# Minibinder design against a Halorussus DUF7718 protein

The target is a DUF7718 family protein from Halorussus, possibly a single domain of it.

Target sequence: MPTFNYRYGVGSYRAKEYQIGVRAEPEVYDRESFAVVLFYTRSNGEYVEVAKIDDSEHEEGTVHFDRYYRADGANRKDFDVDVDSLFEAEDLVKDNWRRYARLYEENHEGQD

Starting binder: NEEEEEEEKQLMPTLKFQFDHLYSKLKKQTSIKDKIKIFLEQYDRIQSILKSSKLSNDKIKKLVIKGFEKVFEISFQ

Co-folded model of the target and the binder:
């Protein structure tokens, strides 16, 4: 599991506890990059990313959304994400977490 | 204790950030009803963050009260 500046639970879906983790480097107020991750941990300790909004490099100024909940999610990054800030990215994931969890289960059911 | 003091010090930037987020959202609202809705939604998020920490319930209560007193004054002026 990566290191987050903070994380919190958002609820459970089909007996899995979903969390949002926020990473901002070097810190939330003086950040050069950030990520907002929706994830859960399997019973064996495996860390599973379901969705991620990542502003990995300010050089490009490009925010992207890794939609792991889609069937082809591991092979696709969306760069047309309309978020201006970490606030907006966190709100977007928080407001949609249950839908992302449902889609992940539908597309990846049977992983355990 | 020292572990709790260090946890609090590490969390303070996060808490300030979340309260600034709340202030930002509340400033955009003119309706008291909408302000209360946003307040409650952000309260739940801040509580979840604090409950995920190593802080004691007593410390959490103090931090929550302090932060929300300021927000309350702005929100219901």
């Amino acid at each position: 599991m990566p290191t987050f500046n903070y994380r919190y639970g958002v609820g459970s879906y089909r007996a899995k506890e979903y969390q949002i983790g926020v990473r901002a480097e070097p810190e939330v107020y003086d950040r050069e990059s950030f990520a907002v991750v929706l994830f859960y941990t399997r019973s064996n300790g495996e860390y599973v990313e379901v969705a991620k909004i990542d502003d990995s490099e300010h050089e490009e100024g490009t925010v992207h959304f890794d939609r792991y909940y889609r069937a082809d999610g591991a092979n696709r990054k969306d760069f047309d994400v309309d978020v201006d800030s970490l606030f907006e990215a966190e709100d977007l994931v928080k407001d949609n977490w249950r839908r992302y969890a449902r889609l992940y289960e539908e597309n990846h059911e049977g992983q355990d | 204790n020292e572990e709790e003091e260090e946890e609090e010090k590490q969390l303070m930037p996060t808490l300030k950030f979340q309260f600034d987020h709340l202030y930002s959202k509340l400033k955009k609202q003119t309706s008291i009803k909408d302000k209360i809705k946003i307040f409650l939604e952000q309260y739940d998020r801040i509580q979840s963050i604090l409950k995920s920490s190593k802080l004691s319930n007593d410390k959490i209560k103090k931090l929550v009260i302090k932060g929300f007193e300021k927000v309350f004054e702005i929100s219901f002026q």

All structures and binding effects here are computed, and none has been checked by experiment.

## Contacts around the target's Y6 and E90

The first candidate, T14Q in binder helix 1, presumably binds less well than the starting design, our initial baseline. T14 packs against the target's strand residue Y6, whereas the glutamine variant cannot be docked with confidence. A longer, polar side chain may suit this aromatic surface poorly.

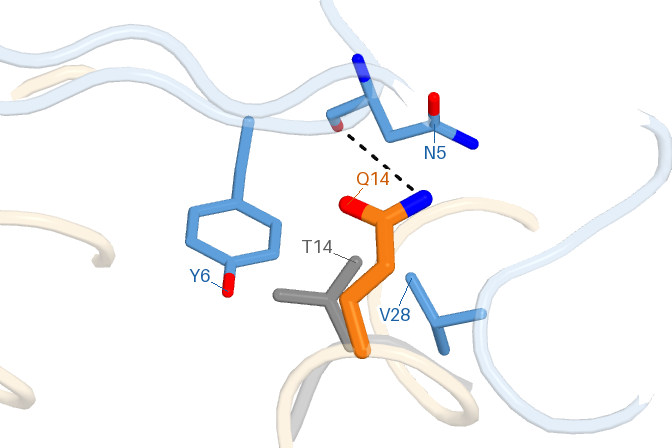
T14Q beside target N5, Y6 and V28, with the old side chain in gray, the new one in orange and target residues in blue. The close-ups each come from a single predicted structure, whose polar contacts are dashed; only those that persist from model to model count as bonds in the text.

A variant combining Q18K in helix 1 with I49M in helix 2 is predicted to bind worse. In the baseline, Q18 hydrogen-bonds to target Y6 and E90, and I49 rests on target Y6 and Y8. The variant has no reliable modeled placement, and neither swap can be blamed individually.

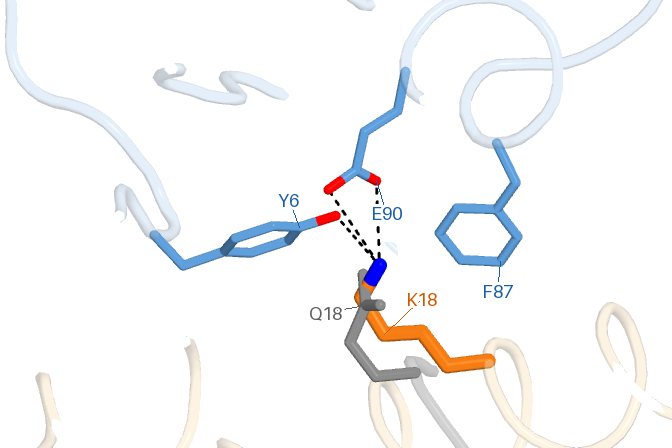
Q18K with target Y6, F87 and E90.

With T14I, affinity will probably increase. Isoleucine keeps the contact with target Y6, although binder D20 stops packing against target Y29. It branches like threonine but has no hydroxyl, so this site seems to favor a branched, nonpolar group. T14I enters the baseline.

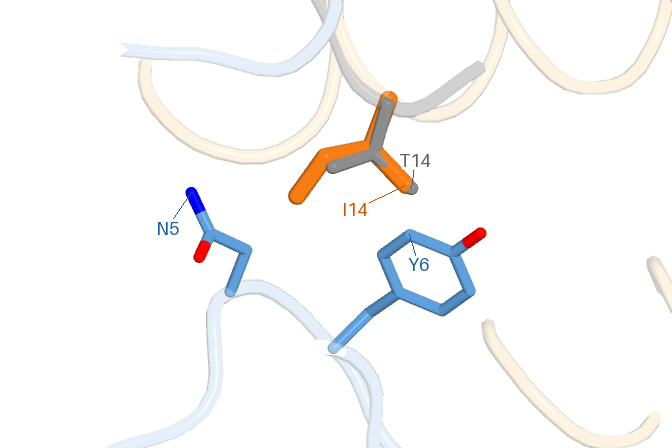
T14I with target N5 and Y6.

R45Y with I49P, both in helix 2, makes a much worse binder by prediction. R45 normally lies against target Y8 and forms salt bridges with target E90 and D91, while I49 covers target Y6 and Y8. No trustworthy complex emerges. Tyrosine removes the charge and proline tends to disrupt a helix, so either could be responsible.

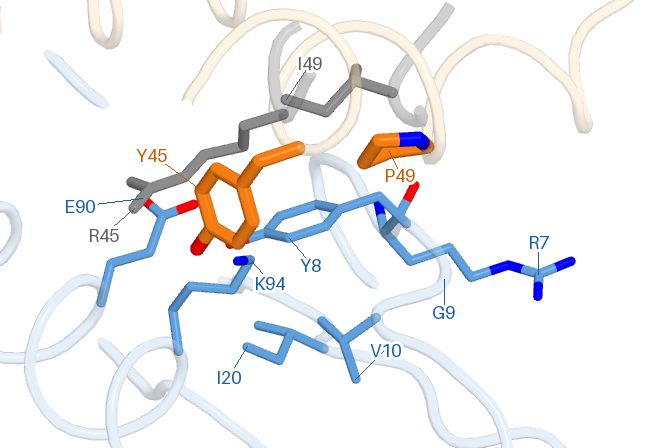
R45Y and I49P laid onto the earlier design's pose, near target R7, Y8, E90 and K94.

Q18K, now alone and on the I14 background, presumably makes the binder superior to the baseline. Lysine retains glutamine's hydrogen bond and packing with target Y6 and adds a salt bridge to E90 on the target's helix. That charge pairing plausibly outweighs the loss of the hydrogen bond between binder H21 and target D91. The swap is kept.

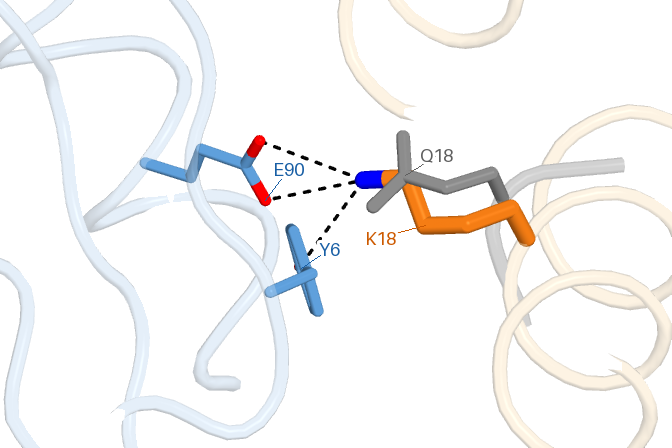
Q18K with target Y6 and E90.

## Helix 1 at the target's D91 and E27

The K25H variant is expected to bind about as well as the baseline. K25 forms a salt bridge with target D91, while the shorter, mostly neutral histidine makes no lasting contact. This bridge appears dispensable, perhaps because binder R45 also pairs with D91. The baseline keeps K25.

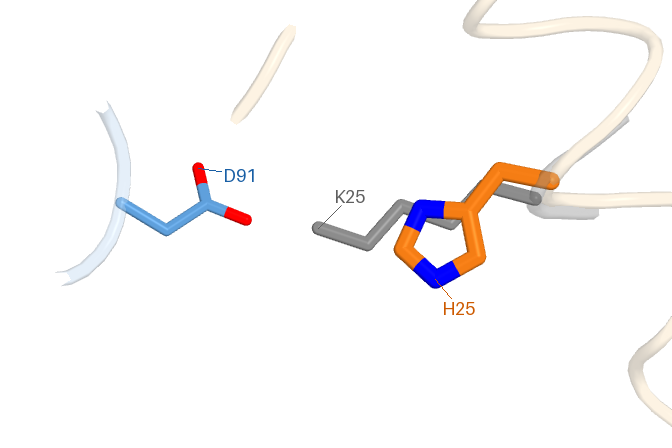
K25H with target D91.

With P13K, affinity is likely to rise. Proline only grazes the target's loop at V28 and Y29, whereas lysine lies against Y29 and forms a salt bridge with E27. Replacing proline may also make helix 1 more regular. Elsewhere, binder S52 gains a hydrogen bond to the backbone of target R7. K13 joins the baseline.

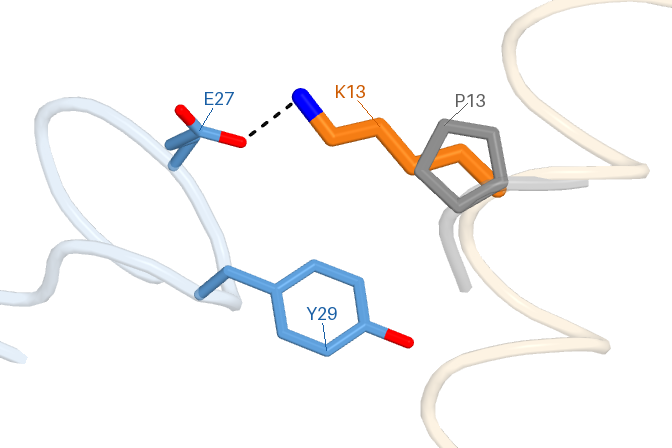
P13K with target E27 and Y29.

## Helix 2 against the target's strand

I49E gives a far worse binder in the prediction. Isoleucine's packing on target Y6 and Y8 gives way to a complex that cannot be modeled reliably. Burying a carboxylate against these rings would probably be costly.

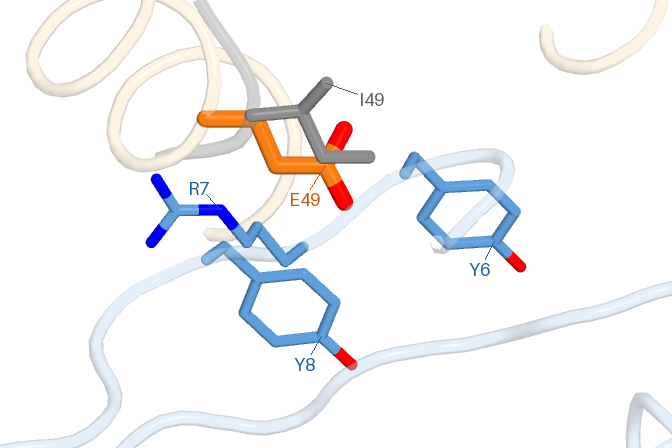
I49E laid onto the earlier design's pose, with target Y6, R7 and Y8.

I49M by itself presumably leaves the binder far inferior to the baseline. Methionine still touches target Y6 and Y8, but helix 1 loses contacts with target N5, V28 and Y29. The local contacts do not explain so large a drop, though a flexible, unbranched chain may seat the binder differently.

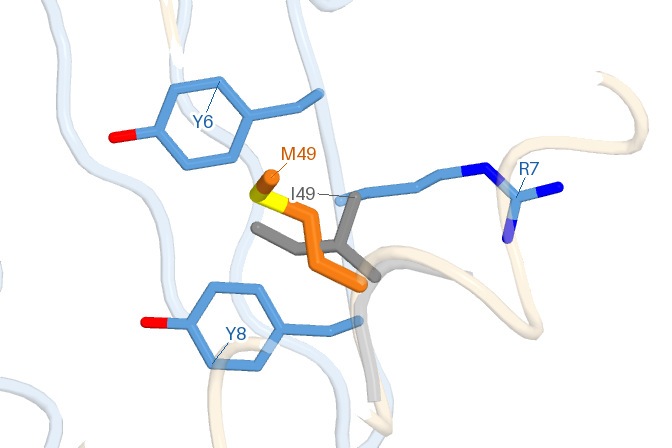
I49M with target Y6, R7 and Y8.

The I49F variant is predicted to bind much worse. With a bulky ring replacing the isoleucine on target Y6 and Y8, no dependable docking is found. Since methionine and phenylalanine are both hydrophobic, the site seems to need isoleucine's compact shape as well as its nonpolar character.

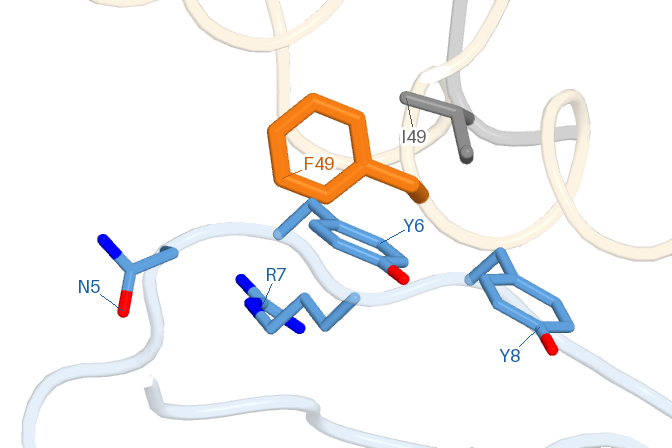
I49F laid onto the earlier design's pose, with target N5, Y6, R7 and Y8.

## The Y29 loop and the flanks of helix 2

With D20I in helix 1, affinity will probably fall sharply. D20 hydrogen-bonds to target Y29, which an isoleucine side chain cannot do, and I20 finds no stable partner. The backbone hydrogen bonds linking binder K16 and F17 to Y29 also disappear. New contacts with target F87 and D91 apparently fail to compensate.

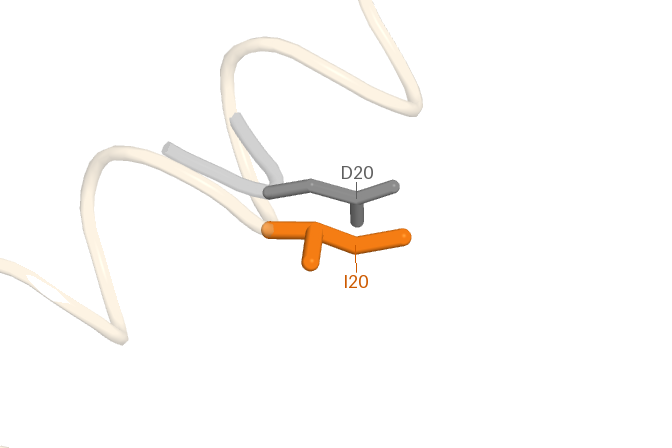
D20I, with the old binder laid onto the new pose and no target residue close enough to draw.

E41D with S52K, both in helix 2, yields a worse predicted binder. E41 has no persistent contact, while D41 forms a salt bridge with target K94 but also approaches the like-charged target D95. K52 trades serine's hydrogen bond to the backbone of target R7 for packing against that residue, bringing positive charges together. Each swap thus mixes attraction with repulsion, and neither is kept.

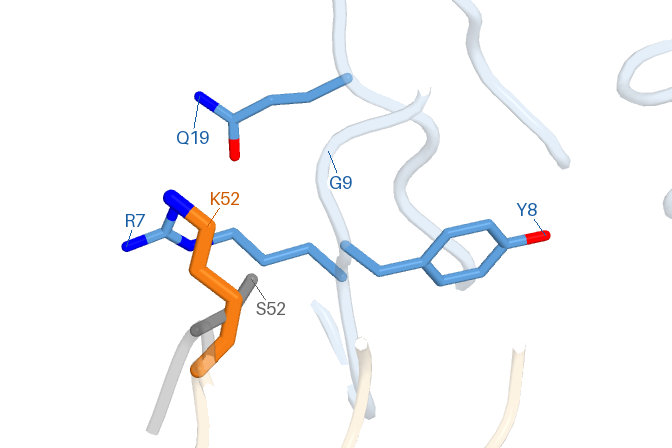
S52K, from the candidate that also carries E41D, with target R7, Y8, G9 and Q19.

S52K alone presumably puts the binder on par with the baseline, which stays unchanged. Lysine again packs against target R7, perhaps offsetting the repulsion and the lost hydrogen bond. Helix 1 gains contacts with target F87 and D91 and gives up some with N5, V28 and Y29. The comparison points to E41D as the liability in the previous pair.

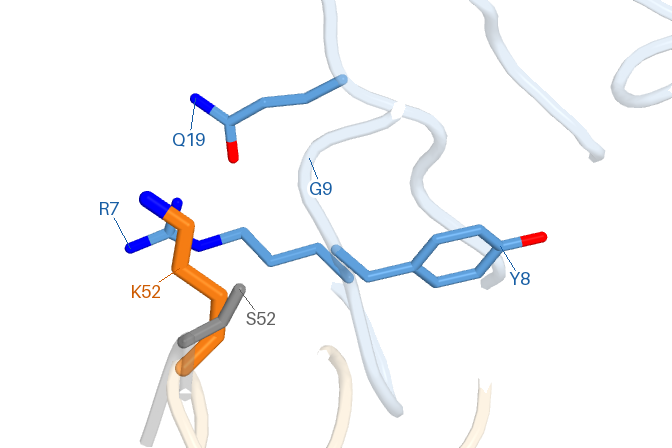
S52K with target R7, Y8, G9 and Q19.

The variant pairing Q10R in helix 1 with S52K is expected to bind better. Q10 has no consistent contact, but arginine packs against target E27 and forms a salt bridge with it. K52 sits against target R7 as it does on its own, and binder I14 now touches target Y29. Because S52K alone is neutral, Q10R probably supplies the gain, though it may depend on K52. Both swaps pass into the baseline.

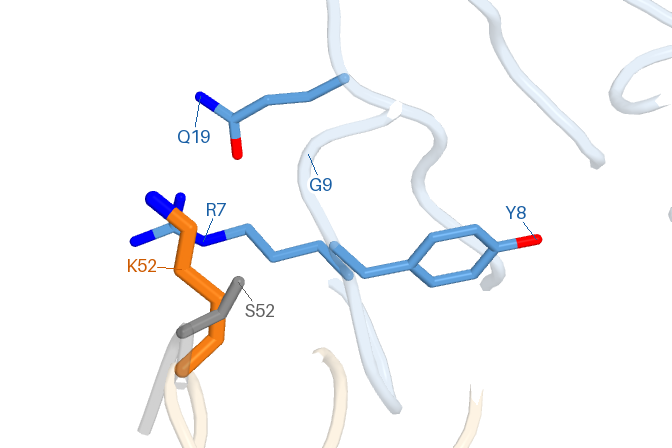
S52K, from the candidate that also carries Q10R, with target R7, Y8, G9 and Q19.

## Charged side chains facing the target's loop and helix

With K13R, affinity is predicted to drop steeply. In this baseline K13 packs on target Y29, while binder R10 holds the salt bridge to target E27. R13 also touches Y29, but binder K18 loses its packing on target Y6. These small changes hardly account for the result, which suggests that positive charge alone is insufficient at position 13.

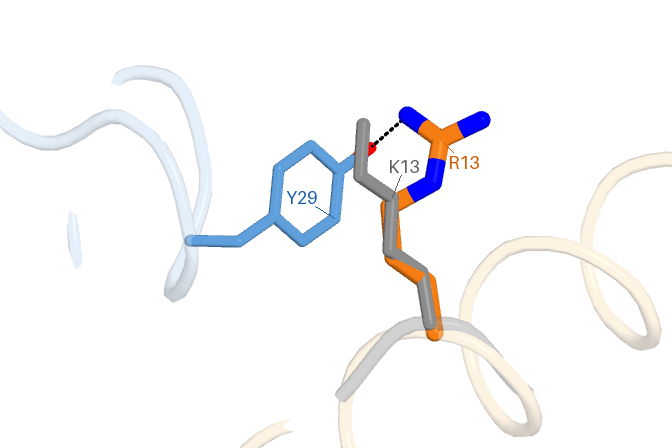
K13R with target Y29.

R45L produces a much worse binder in the model. Leucine preserves the packing on target Y8 and K94 but cannot form arginine's salt bridges with target E90 and D91. Binder Q42 also loses a hydrogen bond to D91. The acidic patch evidently needs a charged partner here, which may also bear on the earlier candidate containing R45Y.

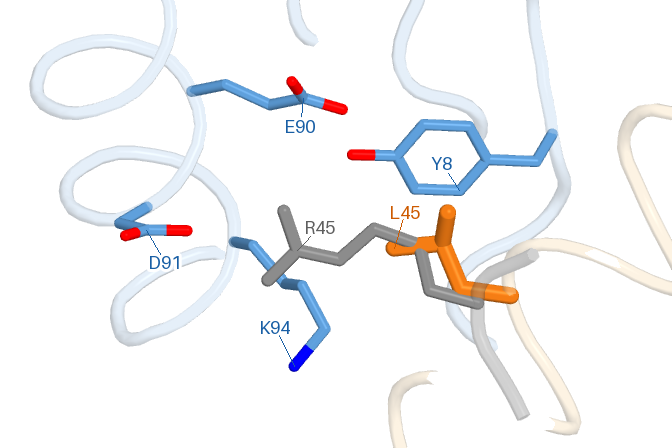
R45L with target Y8, E90, D91 and K94.

K13E presumably makes the binder far inferior to the baseline. Glutamate does not maintain lysine's contact with target Y29, the binder shifts position, and its I14 loses touch with target V28. Repulsion from target E27 is a plausible cause. Together with the proline and arginine results, this suggests that both charge and shape matter here.

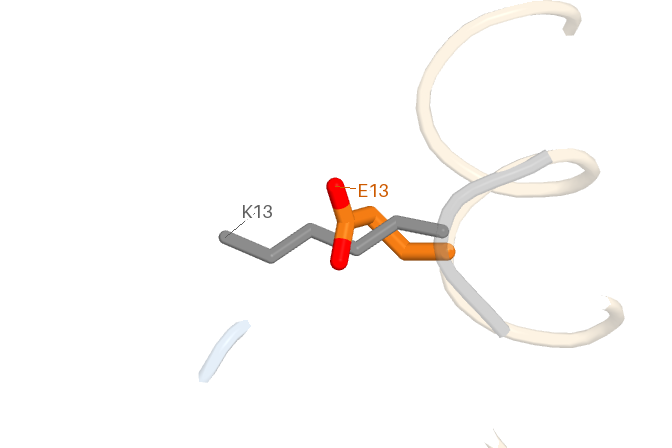
K13E, with the old binder laid onto the new pose and no target residue close enough to draw.

The R10G variant is predicted to bind far worse. Glycine has no side chain to supply arginine's packing and salt bridge with target E27, and the binder cannot be placed with any certainty. Glycine's flexibility may also weaken helix 1.

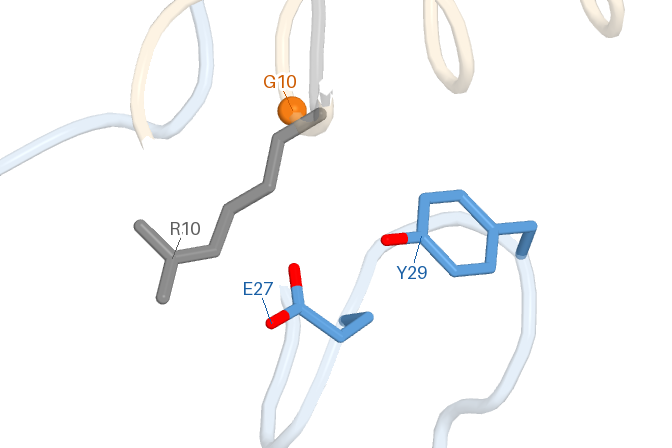
R10G laid onto the earlier design's pose, with target E27 and Y29.

## The resulting interface

The best design carries Q10R, P13K, T14I, Q18K and S52K. It is predicted to bind far better than the starting design, with a confidently modeled interface.

Final binder: NEEEEEEEKRLMKILKFKFDHLYSKLKKQTSIKDKIKIFLEQYDRIQSILKKSKLSNDKIKKLVIKGFEKVFEISFQ

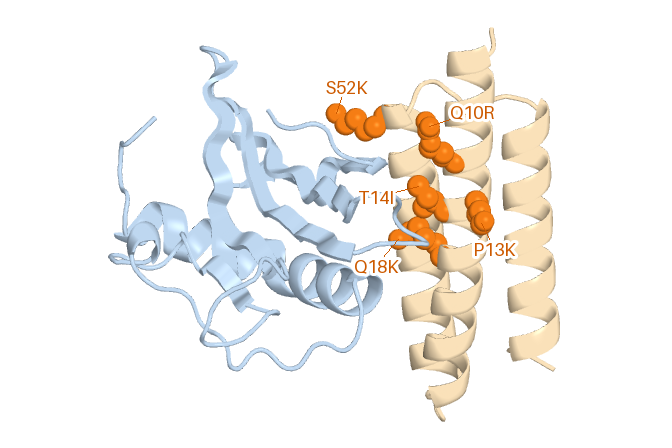
The whole final complex, with the target in pale blue, the binder in pale orange and side chains that differ from the start as orange spheres.

The predictions favor compact, branched, nonpolar side chains against the target's tyrosines. Binder I14 covers target Y6, V28 and Y29, and binder I49 covers target Y6 and Y8. Binder F17 and H21 add packing on target F87, although neither position was varied.

Around this core, the models favor positive side chains facing the target's acidic residues: binder R10 at target E27, K18 at E90, and R45 at E90 and D91. Position 13, against target Y29, prefers lysine specifically. Positions 25 and 52 appear more tolerant, accepting histidine and lysine respectively with little predicted change.

The predictions argue against glutamine at binder position 14, any tested replacement of I49, leucine at 45, arginine or glutamate at 13, glycine at 10, and probably aspartate at 41. They also disfavor isoleucine at 20, even though D20's hydrogen bond to target Y29 is absent from the final model.